# Designing a minibinder against a bacterial TRX domain protein

The binder covered a largely hydrophobic surface on a bacterial Spermatogenesis-associated protein 20-like TRX domain-containing protein, made up of an exposed strand and the helices and loops around it. All structures and shifts in binding described here were computed, and none was measured.

Target sequence: MTNRLAKSQSLYLRKHAENPVDWWPWSEEALETARREDKPIFLSIGYSSCHWCTVMEGEAFSDEKIAQYLNEKFLPIKVDREERPDVDSIYMQALQMLTGQGGWPLNIFLTPDDLTPFVGGTYFPVEPRYGRPGFLEVLQKIRGFYDIEKINLTT

Starting binder sequence: MDLVRKSENRYAFDLGDLRVYAAVEPYEGGRARLMIAARRKDEDYFLFFLKLKIIPDRSEETVKRVLEEHEDYLKKYFEERFGL

Predicted structure:
Amino acid sequence: MTNRLAKSQSLYLRKHAENPVDWWPWSEEALETARREDKPIFLSIGYSSCHWCTVMEGEAFSDEKIAQYLNEKFLPIKVDREERPDVDSIYMQALQMLTGQGGWPLNIFLTPDDLTPFVGGTYFPVEPRYGRPGFLEVLQKIRGFYDIEKINLTT
Amino acid sequence: MDLVRKSENRYAFDLGDLRVYAAVEPYEGGRARLMIAARRKDEDYFLFFLKLKIIPDRSEETVKRVLEEHEDYLKKYFEERFGL
């Protein structure tokens, strides 16, 4: 099964067209769908010659259980930084502002109503490691957190 | 807490096994927005963010006071998400 990226002019995006993840391109339709269905957005940004982007494509984004959960509980959006440097800049700057570091792949979870990051980083491990859950377990926790009340540190 | 200033607008400190980051930017009326995120000290690829908080100004004294006032909350918030 192919997803919406099959028609992209971006080579990087077309490499993901056969993923079991039902990727959306960054578009008004995608963002409106996430808001309407109350789904957190999983935003993944990379480019064609990015080594770690290729690793994630072949591992996490090709896993059937991970993809099924992403498709059901999230709105997955894939961005080629070379096609949308504006989107890349916004979220890379957010990461860099906080940590002083950045890199690709950039993987961020956004609230659908204001596109605010609430989880993110560059690389997410696929398999469980000693003392840490695998990516499917992480996604389940993130969705559970999203379903629970937002917490605001305003006065 | 041992708040370390990393730049004009960025701070970091440790909470147990976590590294916590805070960043500020100007906001209306001389106020500031405070963004907070954390990762495990032994990892650098998972960050949990906390939604932006409006604070009275962006001075180091205000940032430190707000972070210290919420230290127990921040520790609980992030440890729960990392499963600690």
């Amino acid at each position: 099964m192919t997803n919406r990226l099959a028609k992209s002019q971006s080579l990087y995006l077309r490499k993901h067209a056969e993923n079991p993840v039902d990727w959306w391109p960054w578009s008004e339709e995608a963002l409106e769908t996430a808001r309407r269905e109350d789904k957190p957005i999983f935003l993944s940004i990379g480019y064609s010659s990015c080594h770690w982007c290729t690793v994630m494509e072949g591992e996490a984004f090709s896993d059937e259980k991970i993809a099924q959960y992403l498709n059901e509980k999230f709105l997955p959006i894939k961005v080629d930084r070379e096609e949308r440097p504006d989107v890349d800049s916004i979220y890379m700057q957010a990461l860099q502002m906080l940590t002083g570091q950045g890199g690709w792949p950039l993987n961020i979870f956004l609230t659908p109503d204001d596109l605010t990051p609430f989880v993110g980083g560059t690389y997410f491990p696929v398999e469980p490691r000693y003392g840490r859950p695998g990516f499917l377990e992480v996604l389940q926790k993130i969705r559970g957190f999203y379903d629970i009340e937002k917490i605001n540190l305003t006065t | 807490m041992d708040l370390v200033r990393k730049s004009e607008n960025r701070y970091a400190f440790d909470l147990g096994d976590l590294r916590v980051y805070a960043a500020v930017e100007p906001y209306e009326g001389g106020r500031a927005r405070l963004m907070i995120a954390a990762r495990r000290k032994d990892e650098d690829y998972f960050l949990f963010f906390l939604k932006l908080k409006i604070i009275p100004d962006r001075s180091e004294e205000t940032v430190k006071r707000v972070l210290e006032e919420h230290e127990d909350y921040l520790k609980k918030y992030f440890e729960e998400r990392f499963g600690l």

The binder had 84 residues, so every higher residue number belongs to the target. Each design was made from, and compared with, the best one so far, called the working design.

1. F49W enlarged a binder loop residue that lay against the target's L98 and P117 through G120. Predicted binding was essentially unchanged, and F49 stayed. Tryptophan kept the backbone hydrogen bond to F118 and reached A94 and L95 but left V119 and G120, apparently an even trade.

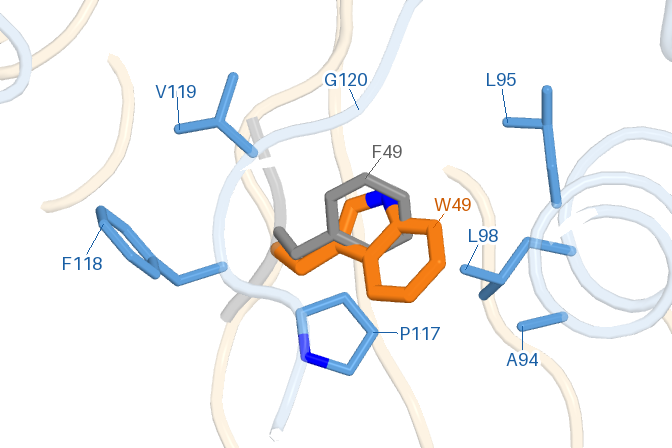
F49W near L98 and F118, with the old side chain gray, the new one orange and target residues blue. The close-ups each come from a single predicted structure, whose polar contacts are dashed; the description keeps to bonds found in a majority of the models.

2. K51G removed a loop side chain that only grazed D114, I151 and N152. The design ranked about the same and was set aside. Glycine brushed L153, and the binder's L50 lost its contact there, suggesting that this edge contributed little.

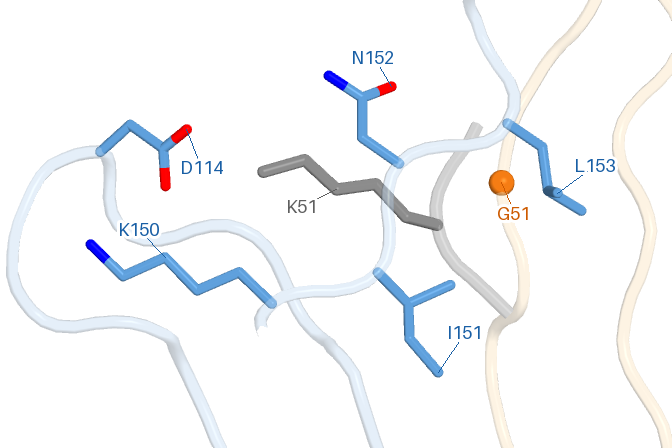
K51G near the target's D114, I151 and L153.

3. Y21F took the hydroxyl off a strand residue resting on L98 and T99. The change was predicted to be tolerated, without gain, and was not kept. Phenylalanine held both contacts, so the ring probably did the packing.

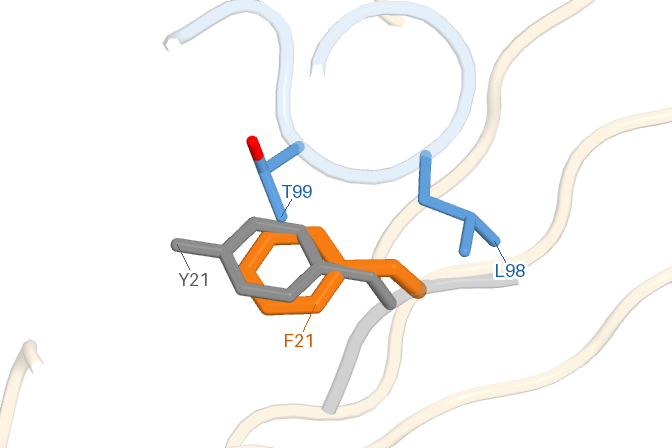
Y21F beside the target's L98 and T99.

4. D42M/E43M/Y45T altered a loop in which D42 had no lasting partner, E43 formed a salt bridge with R132, and Y45 touched Y123 and P125 and hydrogen-bonded to R132. The ranking hardly moved, and the working design stood. Those contacts vanished and M43 merely skimmed G131, so the loop seemed dispensable in this pose.

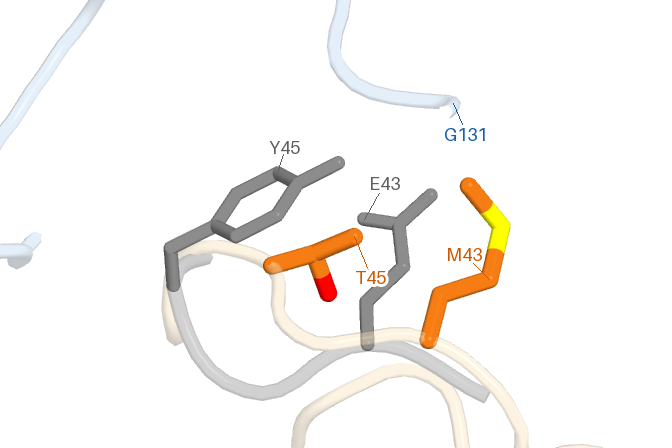
Y45T and E43M near the target's G131, with the old binder laid onto the new pose.

5. L50P put proline in place of a loop leucine that leaned on L153. The modelled interface improved greatly, and this became the working design. Proline itself scarcely reached E149, but the binder shifted. The backbone hydrogen bonds to G120 and F118 passed from L47 and F49 to F46 and F48, while Y45 moved into a hydrophobic patch. Proline's restricted backbone may have favored this pairing of the strands, offset by one residue.

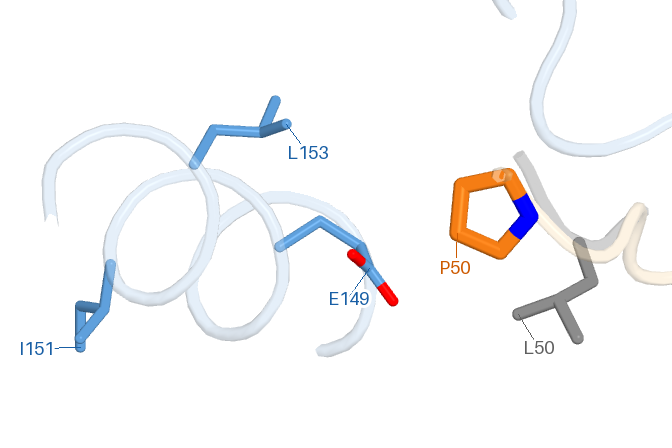
L50P near the target's E149, I151 and L153.

6. Y45D replaced the ring now lying among V119, F124, V138 and F145 with a short acid. The design ranked far worse and was dropped. It could not be placed reliably on the target, plausibly because aspartate both removed packing and brought charge into a nonpolar site.

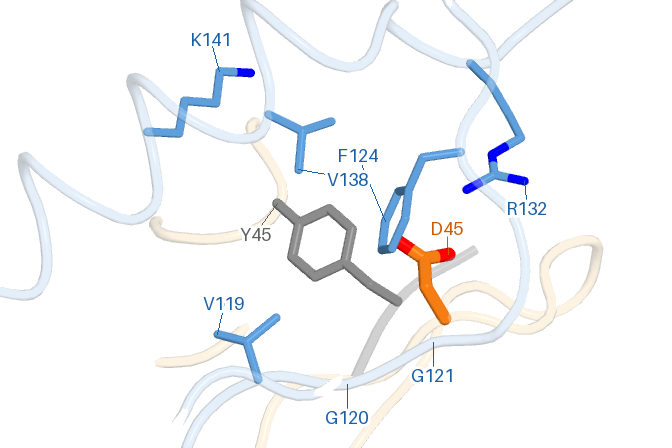
Y45D with the target's V119, F124 and V138.

7. Y21W/Y45W/F48R changed three aromatics: Y21 on T99, Y45 in its hydrophobic patch, and the strand residue F48 on L95, P117 and F118. Predicted binding was reduced, so the set was discarded. W21 added L98, W45 held the same patch, and R48 kept only F118, including the backbone bond. No single change could be blamed.

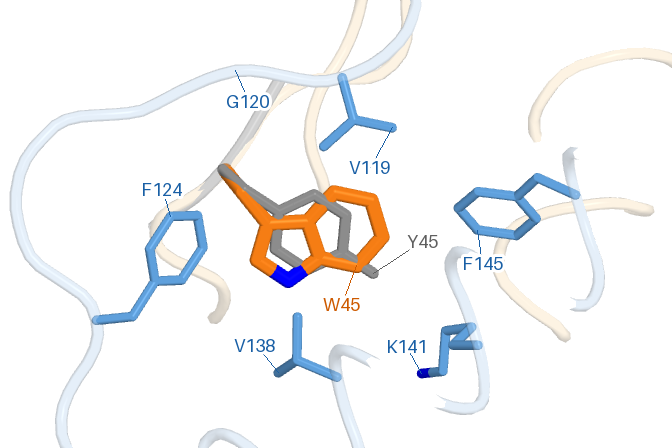
Y45W among the target's V119, F124, V138 and F145.

8. R10E/D42L/F46K reversed a strand charge beside M97, T99 and G100, replaced a loop acid loosely near G131 and R132, and put lysine where F46 met L95 and T99. Together they were expected to hurt badly and were rejected. No dependable pose emerged. Losing the arginine or burying the lysine could each have been responsible.

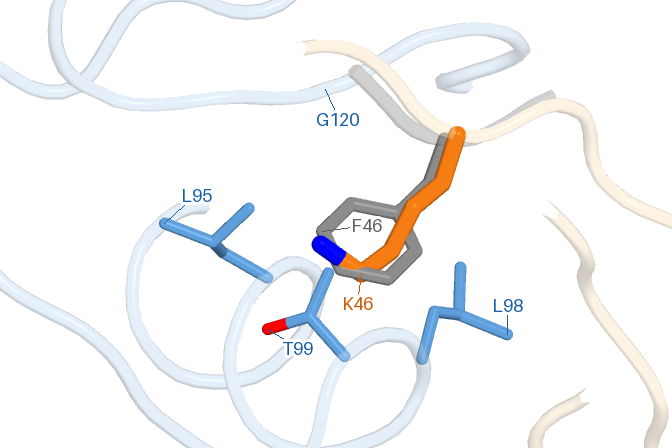
F46K with the target's L95, L98, T99 and G120.

9. D44N/Y45W/F48R neutralized a loop aspartate salt-bridged to R132, enlarged the ring beside F124 and replaced the ring on L95, P117 and F118. This design ranked better, and all three changes were carried forward. N44 hydrogen-bonded to the backbone of Y123, while W45 and R48 made the same contacts as in design 7. The contrast suggested that adding D44N, omitting Y21W, or both made the difference.

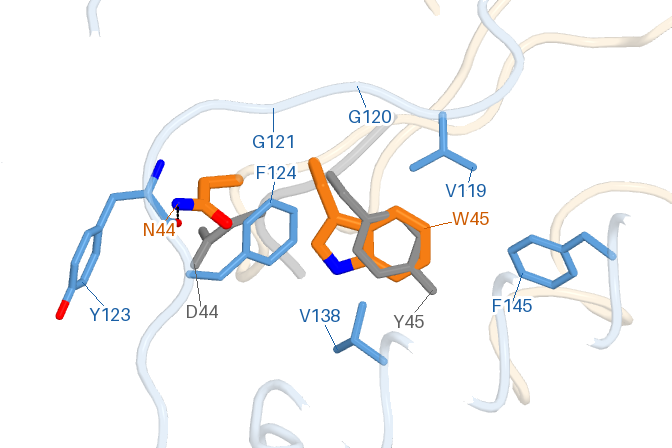
Y45W and D44N near the target's Y123, F124 and V138.

10. Y27R/E43S/R48F changed a strand residue with no stable target contact, a glutamate touching P133, and the arginine on F118. The modelled interface deteriorated, and none was retained. Neither R27 nor S43 engaged the target. F48 gained L95, P117 and V119, but the binder's F46 lost packing on L98 and G120, perhaps through crowding, although the three effects could not be separated.

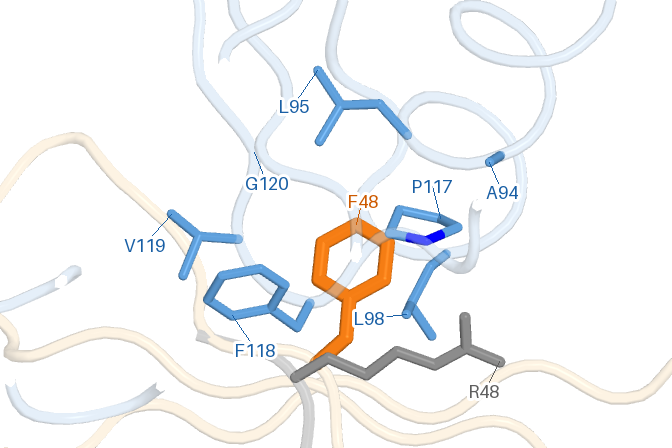
R48F near the target's L95, P117, F118 and V119.

11. D42S shortened the loop residue at the fringe of G131 and R132. Predicted binding stayed level, so D42 remained. Serine made a backbone hydrogen bond to R132, possibly too exposed to water to add much.

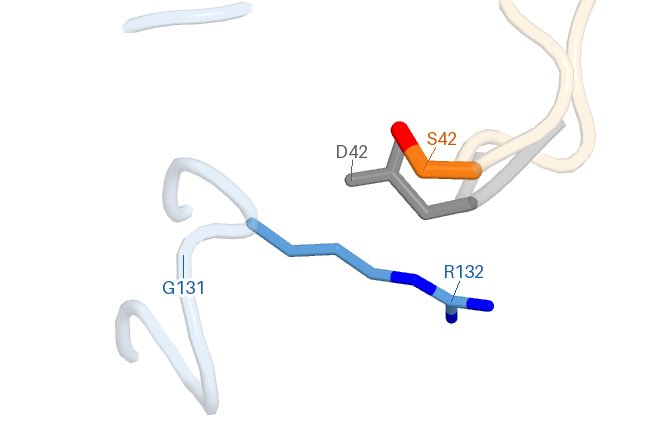
D42S beside the target's G131 and R132.

12. R10M replaced the arginine that lay along M97, T99 and G100 and hydrogen-bonded to the backbone of T99. It was predicted to be severely damaging and was not adopted. Methionine still touched T99 and G100 but lost M97 and the hydrogen bond. Carbonyls are exposed where a helix ends, which probably made arginine's charged, hydrogen-donating tip valuable here.

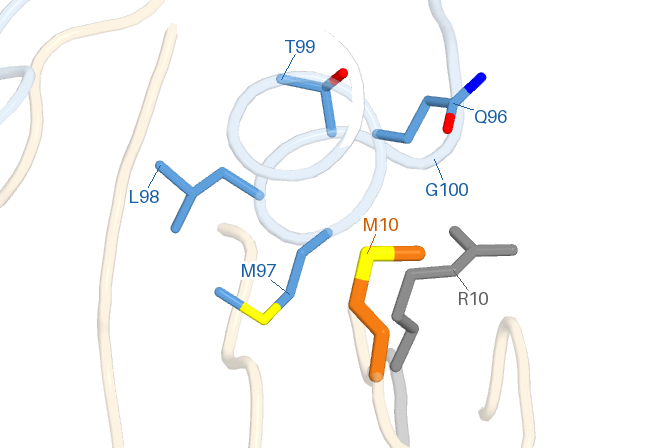
R10M near the target's M97, T99 and G100.

13. Y21R exchanged the ring on L98 and T99 for a flexible cation. The design ranked worse, and tyrosine stayed. R21 left L98 and took over the T99 backbone bond and G100 contact from the binder's R10. The two arginines apparently competed for one site.

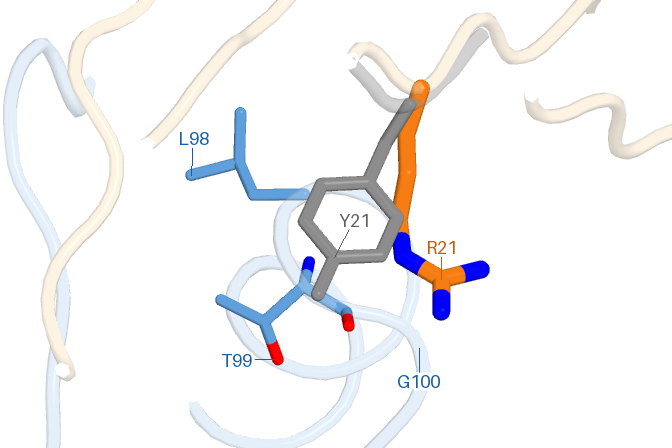
Y21R near the target's L98, T99 and G100.

14. R48I put a branched hydrophobic residue where arginine touched only F118. It was predicted to be neutral, leaving the working design as it was. Isoleucine kept the backbone bond and added L98 and P117, so the contacts did not explain the lack of gain.

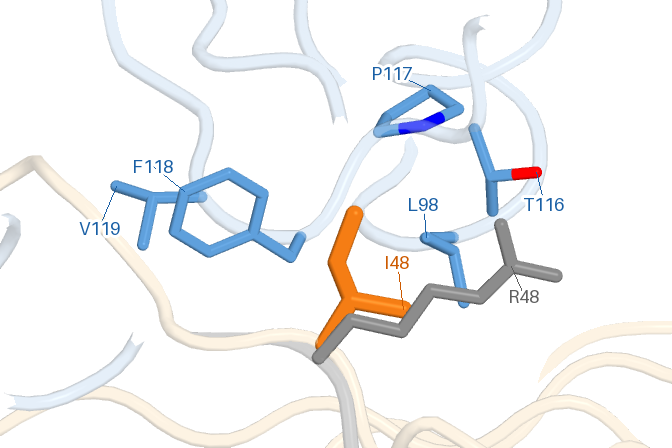
R48I near the target's L98, P117 and F118.

15. F46I trimmed the strand residue seated on L95, L98, T99 and G120. Predicted binding was improved, and I46 joined the working design. Those contacts and the G120 backbone bond persisted, and the binder's R10 reached L98. Isoleucine favors strand geometry and may also have fitted more snugly.

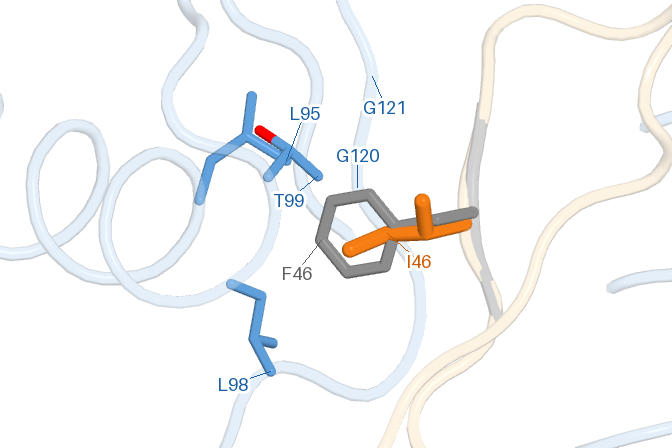
F46I among the target's L95, L98, T99 and G120.

16. R48Y replaced the arginine on F118 with a ring bearing a hydroxyl. The change was predicted to be advantageous and was kept. Tyrosine preserved the backbone pairing, nestled against A94, L98, P117, F118 and V119, and hydrogen-bonded to the backbone of A94. It likely suited the site by spanning the nonpolar gap from strand to helix and finding a polar partner at the far end.

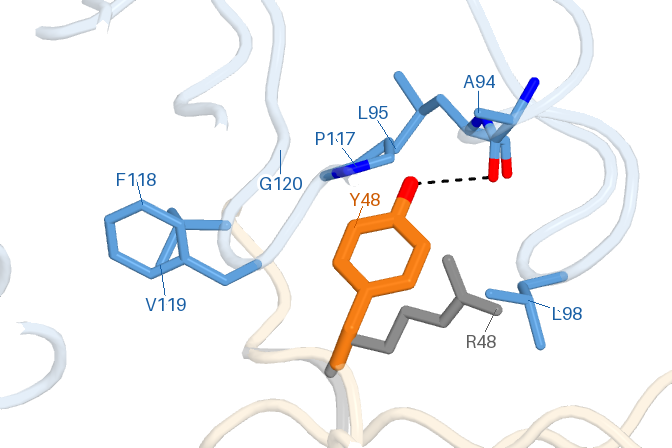
R48Y near the target's A94, L98, P117 and F118.

17. R10L/L47Y/R81H changed the arginine bonded to T99, a strand leucine on F145, and a helix arginine that touched F145 and formed a salt bridge with E149. Predicted binding fell sharply, and the set was abandoned. The binder's placement became uncertain. Design 12 made the loss of R10 a plausible cause, though the other changes may have contributed.

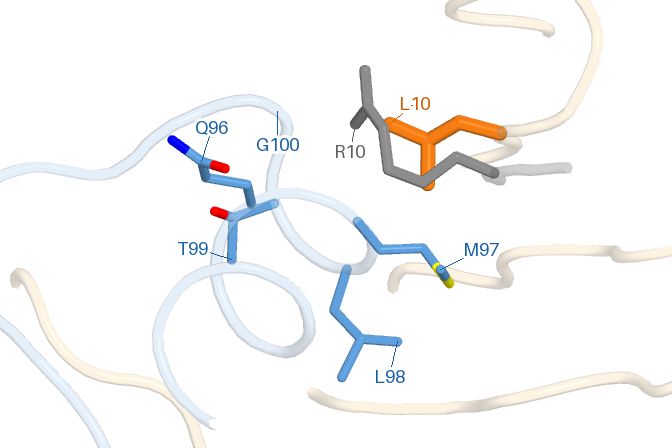
R10L with the target's M97, L98, T99 and G100.

18. Y48L shortened the side chain that stretched from F118 to A94. The modelled interface deteriorated, so Y48 was retained. Leucine held L98, F118 and V119 but lost P117 and A94, including the hydrogen bond to A94. As with isoleucine, hydrophobicity alone seemed no substitute for tyrosine's reach and hydroxyl.

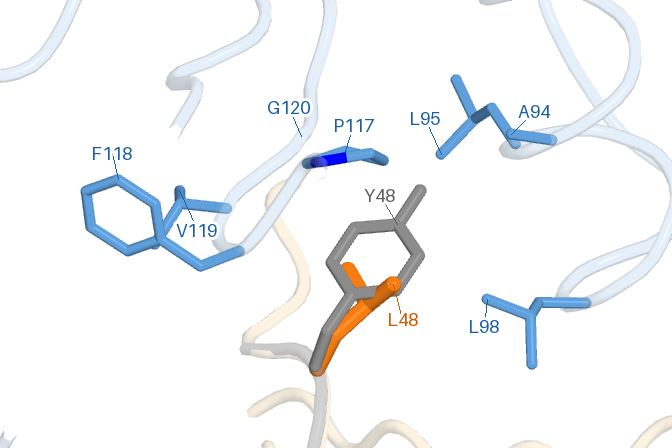
Y48L near the target's A94, L98, F118 and V119.

19. E43D shortened a loop acid in glancing contact with P133. It ranked about level and was not taken up. Aspartate found no consistent partner, as might be expected at a peripheral position.

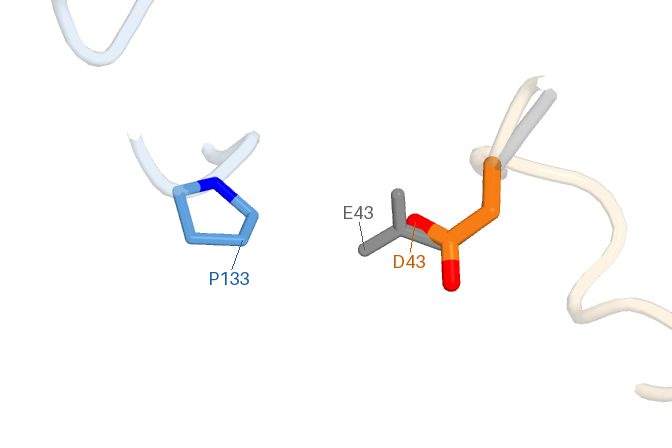
E43D near the target's P133.

The best overall was design 16, which carried D44N/Y45W/F46I/F48Y/L50P. It ranked far better than the start and had a confidently predicted interface.

Final binder sequence: MDLVRKSENRYAFDLGDLRVYAAVEPYEGGRARLMIAARRKDENWILYFPKLKIIPDRSEETVKRVLEEHEDYLKKYFEERFGL

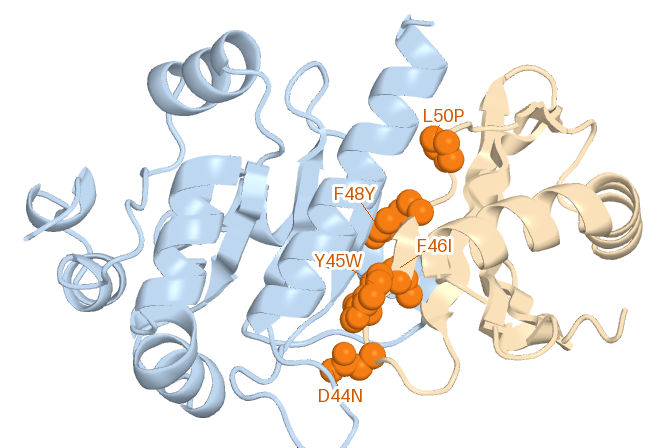
The final complex, with the target pale blue, the binder pale orange and side chains that differ from the start as orange spheres.

The predictions favored a binder strand paired with the target's G120 and F118 through positions 46 and 48, an arrangement that appeared with proline at 50. Position 46 did best with a compact, branched hydrophobic side chain, and 48 with a tyrosine reaching the backbone of A94. Alongside these, the predictions favored a large aromatic at 45 against V119, F124, V138 and F145, arginine at 10 for the backbone of T99, and a modest aromatic ring at 21. The binder's N44 bonded to Y123, and its Y77 and R81 to E149, though their separate worth was not tested.

The changes to avoid, on these predictions, were an acid at 45, loss of the arginine at 10, a competing arginine at 21 and a smaller aliphatic residue in place of tyrosine at 48. Positions 42 and 43 tolerated single changes but offered no predicted gain.